Tuning a nanobody against flavodoxin

The target is flavodoxin from Clostridiaceae: MKKISIIYSSQSGNVEVLANEIYEGAKEAGADVTIKLVHEASKEDVLSADALAFGSPSKNNNNIDQEDLAPFLKQFELTLNENKPVVLFGSYGWDNGEFMEKFKDLMNDYSFKVIGDIAVNEAPSKEELKKSRELGKLLAK

The starting nanobody, numbered sequentially along its chain: QVQLVESGGGLVQAEGSLRLSCLVSGDFKSKVSMGWYRQAPGKQREFVARIGISGGLAYADSVRGRFTISKDNSKKTLYLQMGSLQPEDTAVYYCRLSNSNVYWGQGTQVTVSS

All structures and binding effects here are computed, not measured.

1. Binder Asn99, in the CDR3 loop, only grazes target Asn108. Does glycine in place of Asn99 make a better or a worse binder? Neither; predicted binding stays comparable. Glycine grazes the same residue, suggesting that the side chain contributes little. The starting design remains the reference, the best design so far, on which each step builds.

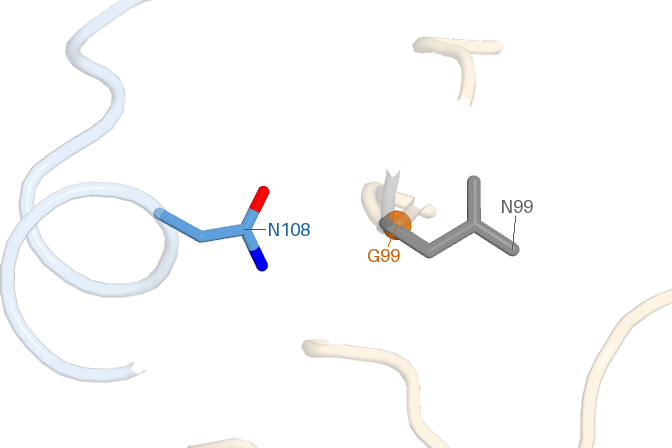
Glycine in place of Asn99 near target Asn108, with the old side chain gray, the new orange and target residues blue. Each close-up shows one of several predicted models, with close polar atoms joined by dashes; the description keeps to bonds found in a majority of the models.

2. Binder Lys31 forms a salt bridge with target Asp105, while binder Arg50 hydrogen-bonds to the backbone of target Glu77 and Asp109 and rests against the latter. What happens with threonine in place of Lys31 and lysine in place of Arg50? Predicted binding deteriorates. No reliable bound structure emerges, perhaps because threonine lacks the charge and lysine cannot reproduce arginine's spread of hydrogen bonds.

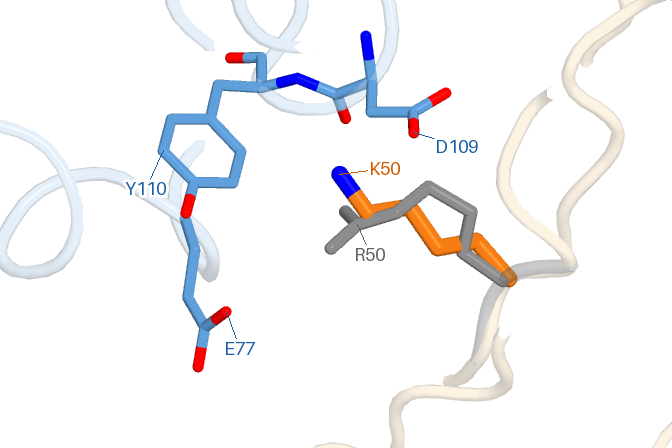
Lysine in place of Arg50, overlaid on the reference pose, with target Glu77, Asp109 and Tyr110.

3. Binder Ser100 has no stable contact with the target. Does asparagine in place of Ser100 give tighter binding than the reference? No; binding is predicted to be weaker. The variant cannot be placed confidently, and the contacts do not explain why.

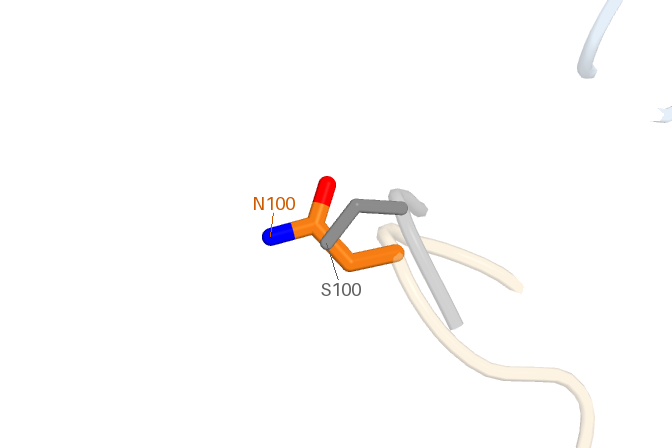
Asparagine in place of Ser100, with no target residue close enough to draw.

4. Near the same unengaged serine, binder Val102 brushes target Glu82. Do asparagine in place of Ser100 and alanine in place of Val102 make a better or a worse binder? A far better one in the prediction, and it becomes the reference. Asn100 hydrogen-bonds through its backbone to target Asn108 and also bonds to the backbone of target Val114. Binder Asn101 gains a hydrogen bond to target Lys113. Ala102 still only brushes the target, but since asparagine alone fares worse, the smaller neighbour may let the loop settle into these bonds.

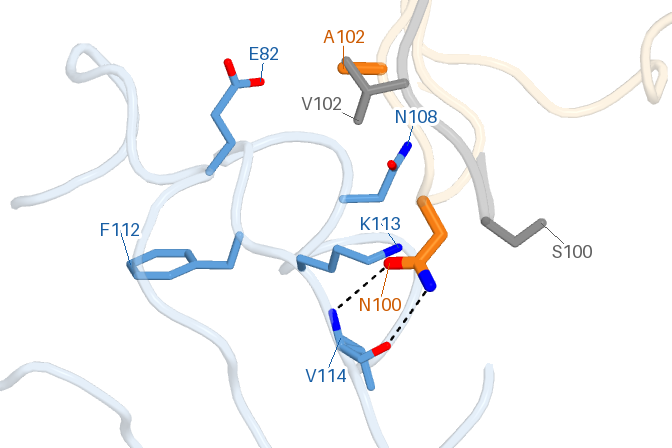
Asparagine in place of Ser100 and alanine in place of Val102, with target Glu82, Asn108, Lys113 and Val114.

5. Binder Ser98 hydrogen-bonds to target Asn108 through both backbone and side chain. What happens with glycine in place of Ser98? Predicted binding deteriorates sharply. The complex becomes uncertain, plausibly because glycine removes the hydroxyl and loosens the loop.

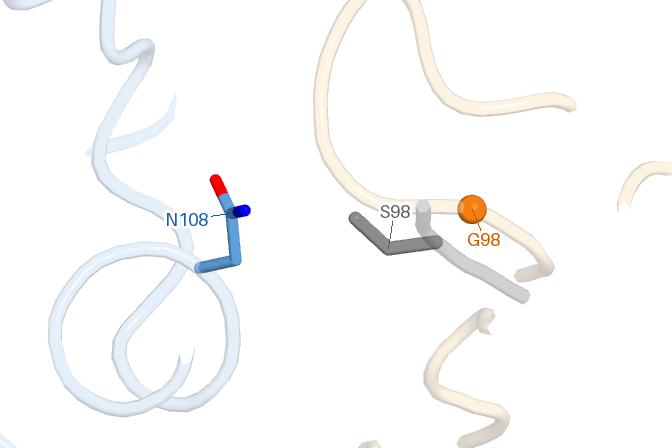
Glycine in place of Ser98, with target Asn108.

6. Binder Lys29, in CDR1, makes no lasting target contact. Does proline in place of Lys29 tighten binding? Yes, modelled binding is tighter, and this variant becomes the reference. Proline makes no lasting contact either, so the contacts offer no explanation, though its ring may stiffen the loop in a useful shape.

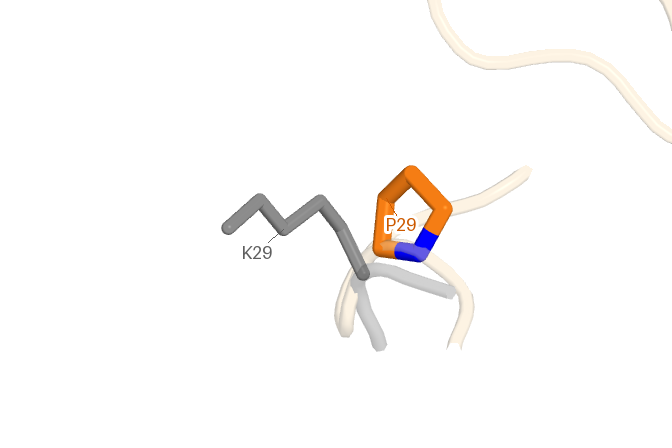
Proline in place of Lys29, with no target residue near enough to show.

7. Binder Ile53, in CDR2, lies against target Asp105, Asn108 and Asp109, its backbone bonding to the last; binder Asn99 skims target Asn108. Do alanine in place of Ile53 and serine in place of Asn99 help or hurt? They make a far worse predicted binder. Ala53 keeps the backbone bond but packs only against target Asp105, Ser99 remains marginal, and binder Asn100 loses its hydrogen bonds. Reduced packing on the target helix is a plausible cause, although neither substitution is tested alone.

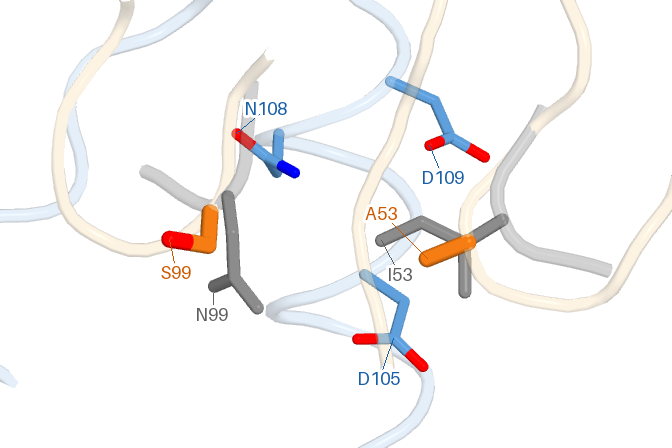
Alanine in place of Ile53 and serine in place of Asn99, with target Asp105, Asn108 and Asp109.

8. Binder Ser98 offers its hydroxyl and backbone to target Asn108. What happens to binding with threonine in place of Ser98? It is expected to deteriorate. Threonine keeps those hydrogen bonds, so the contacts leave the decline unexplained; its extra methyl group may fit awkwardly.

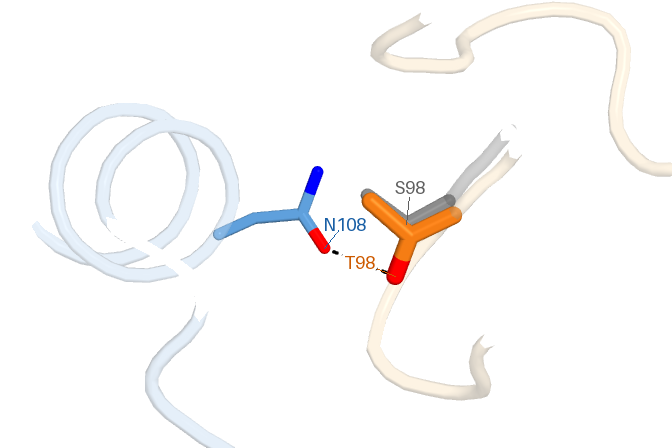
Threonine in place of Ser98, with target Asn108.

9. Binder Ser33 and Arg50 both touch and hydrogen-bond to target Asp109, and the arginine also bonds to the backbone of target Glu77. Do isoleucine in place of Ser33 and isoleucine in place of Arg50 tighten binding? No; computed binding is far weaker. No dependable pose emerges, probably because hydrocarbon side chains cannot supply the hydrogen bonds this polar patch accepts.

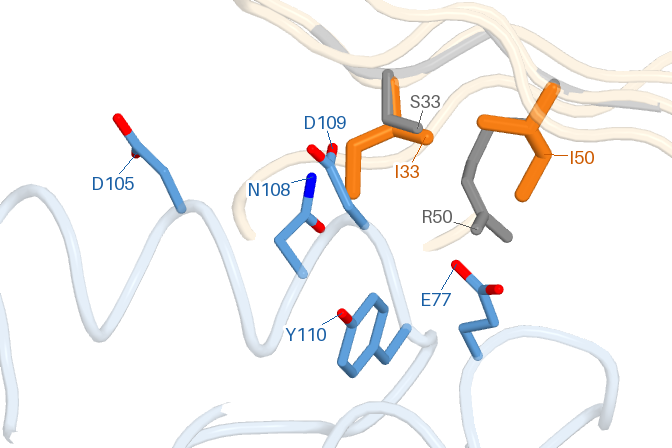
Isoleucine in place of both Ser33 and Arg50, overlaid on the reference pose, with target residues including Glu77 and Asp109.

10. Binder Ser33 sits against target Asp109 and hydrogen-bonds to it. Does glutamate in place of Ser33 make a better or a worse binder? A much worse one, by prediction. Its placement is uncertain; a longer, negative side chain probably crowds and repels the aspartate.

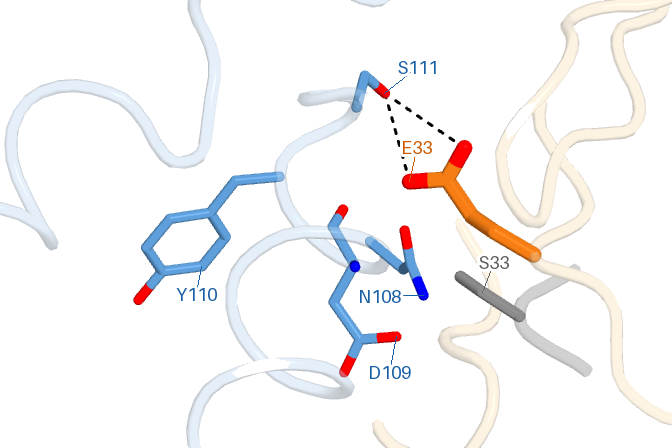
Glutamate in place of Ser33, with target Asn108, Asp109, Tyr110 and Ser111.

11. Binder Ile53 covers target Asp105, Asn108 and Asp109, while binder Asn100 bonds to target Asn108 and Val114. What happens with arginine in place of Ile53 and glycine in place of Asn100? Predicted binding falls steeply. Both positions keep their own backbone bonds, and Arg53 gains a salt bridge with target Asp105. However, its packing against target Asp109 disappears, as do the CDR3 bonds to target Val114 and Lys113. These losses seem to outweigh the new charge pair.

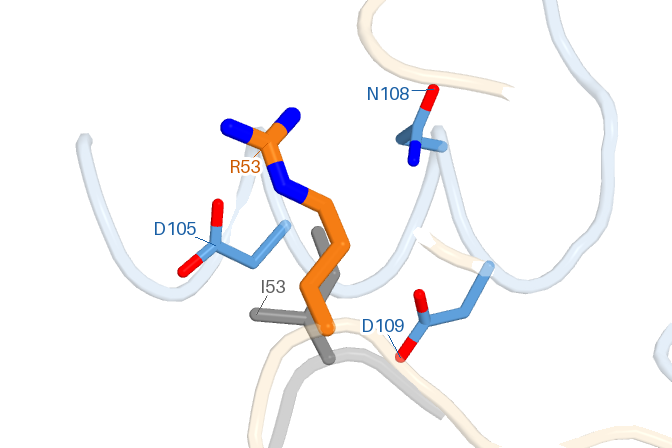
Arginine in place of Ile53, with target Asp105, Asn108 and Asp109.

12. The hydroxyl of binder Ser33 engages target Asp109. Does glycine in place of Ser33 give tighter binding? No; modelled binding is far weaker. No convincing complex forms. Glycine cannot crowd the site, so the hydroxyl itself probably matters.

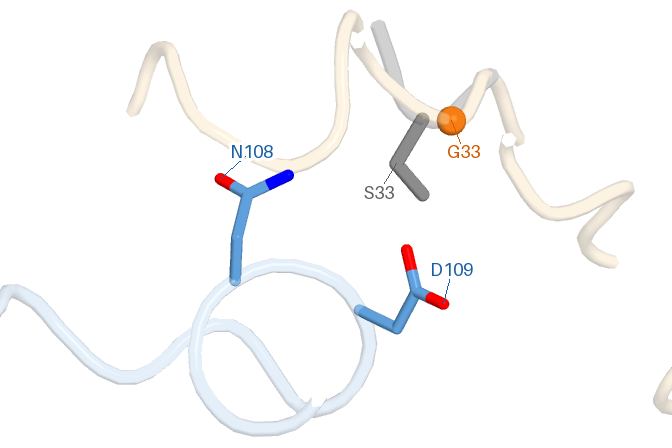
Glycine in place of Ser33, overlaid on the reference pose, with target Asn108 and Asp109.

13. Binder Ala58, in CDR2, just reaches target Glu77 and Leu78. Does valine in place of Ala58 make a better or a worse binder? A better predicted binder, which becomes the reference. Contact remains slight and gives no clear explanation, though a larger nonpolar group may suit the nearby leucine.

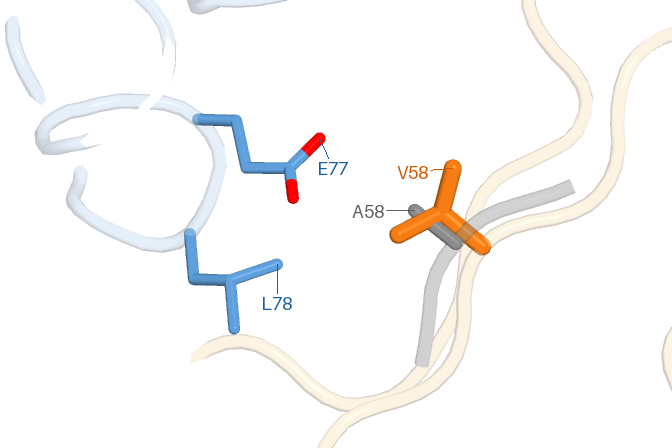
Valine in place of Ala58, with target Glu77 and Leu78.

14. Binder Phe28 has no persistent target contact, and binder Asn101 hydrogen-bonds to target Lys113. What happens with tyrosine in place of Phe28 and aspartate in place of Asn101? Predicted binding stays level, so the reference stands. Tyr28 remains unengaged, while Asp101 forms a salt bridge with the lysine, apparently trading one polar contact for another.

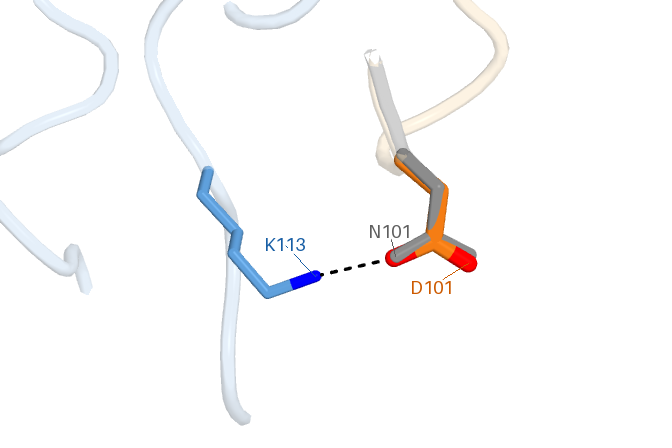
Aspartate in place of Asn101, with target Lys113.

15. Binder Ser98 bonds to target Asn108, which binder Asn99 only brushes. Do glutamine in place of Ser98 and tyrosine in place of Asn99 tighten binding? No; it is predicted to be far weaker. Both press against target Asn108, and Gln98 hydrogen-bonds to it, touches target Ser111 and bonds to the backbone of target Phe112. Yet position 98 loses its own backbone bond, and binder Ile53 and Arg96 lose some packing. The added bulk may prop the surfaces apart.

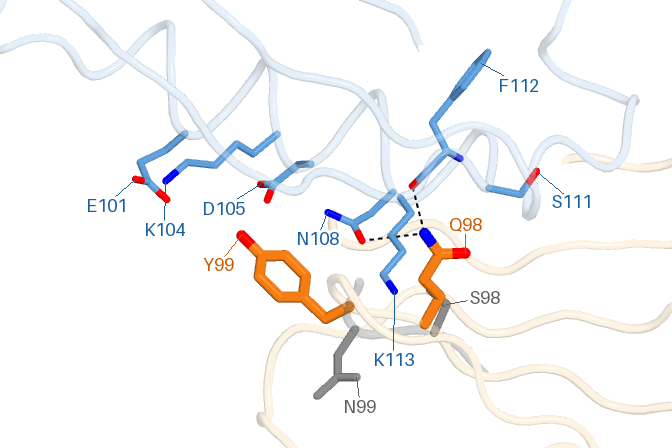
Glutamine in place of Ser98 and tyrosine in place of Asn99, with target residues including Asn108, Ser111 and Phe112.

16. Binder Asn101 hydrogen-bonds to target Lys113. Does aspartate in place of Asn101, on its own, make a better or a worse binder? Neither; computed binding stays comparable, and the reference is kept. The salt bridge forms again, but the cost of drawing charged groups out of water may cancel its benefit.

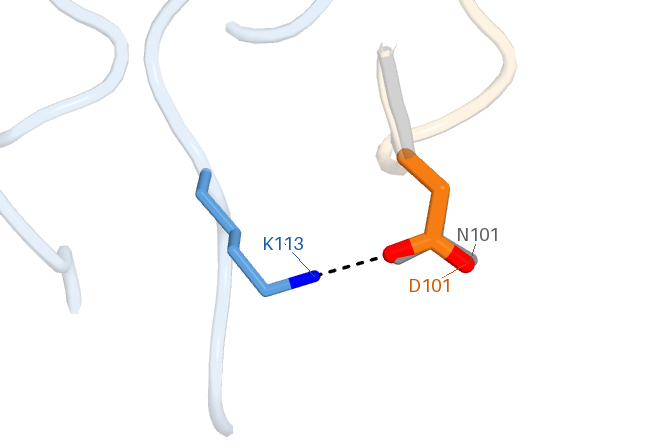
Aspartate in place of Asn101, beside target Lys113.

17. Binder Lys31 pairs with target Asp105. What happens with only threonine in place of Lys31? Predicted binding deteriorates. Short, neutral Thr31 has no stable target contact, and binder Arg96 loses its packing against target Leu80. The missing salt bridge is the likely cause.

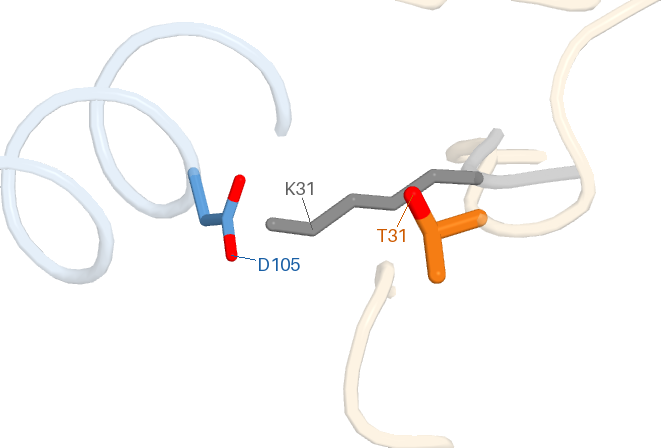
Threonine in place of Lys31, with target Asp105.

18. Binder Ser98 bonds to target Asn108, and binder Ala102 grazes target Glu82. Do asparagine in place of Ser98 and arginine in place of Ala102 tighten binding? No; modelled binding is far weaker. No trustworthy pose emerges. Both positions may need small residues, though their effects cannot be separated here.

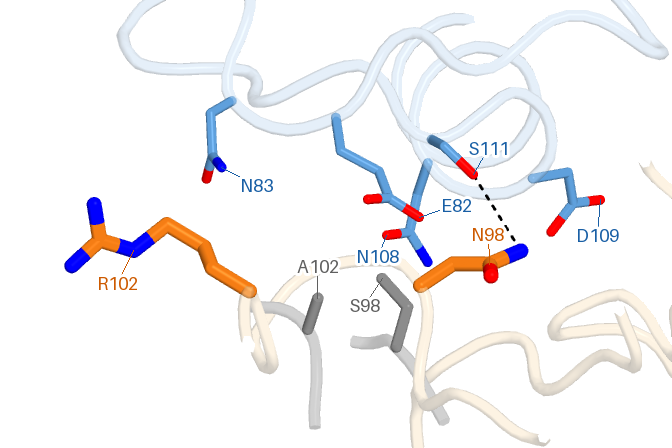
Asparagine in place of Ser98 and arginine in place of Ala102, with target residues including Glu82 and Asn108.

The best design overall comes from step 13 and carries Pro29, Val58, Asn100 and Ala102. It is predicted to bind far better than the start, with a confidently modelled interface.

Its sequence: QVQLVESGGGLVQAEGSLRLSCLVSGDFPSKVSMGWYRQAPGKQREFVARIGISGGLVYADSVRGRFTISKDNSKKTLYLQMGSLQPEDTAVYYCRLSNNNAYWGQGTQVTVSS

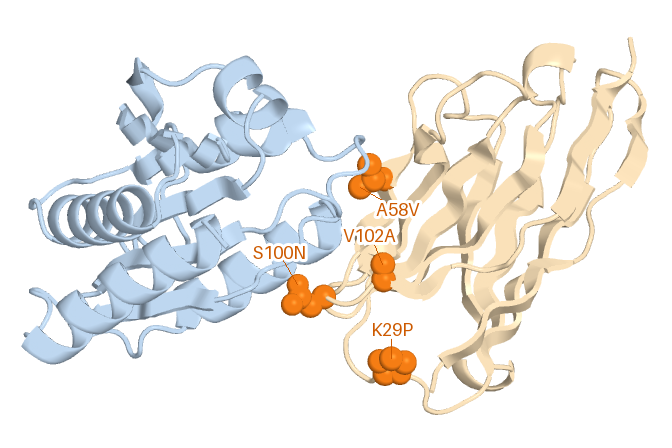
The final complex, target pale blue and binder pale orange, with side chains that differ from the start as orange spheres.

The predictions favor a binder that grips the target helix bearing Asp105, Asn108 and Asp109. On the binder, that means positive Lys31 and Arg50, small hydroxyl-bearing Ser33 and Ser98, and branched, nonpolar Ile53, although positions 50 and 53 are changed only alongside others. Binder Tyr37, Phe47, Arg96 and Trp104, never varied, cover target Leu78, Leu80 and Glu82.

In CDR3, the predictions favor Asn100 together with a small Ala102, and accept asparagine or aspartate opposite target Lys113. Binder Pro29 and Val58 help with little or no direct contact. The changes to avoid are removing the positive charge at position 31, placing an acid beside target Asp109, and enlarging or shrinking the serines at 33 and 98. New contacts are not favored here when they come at the expense of existing packing and hydrogen bonds.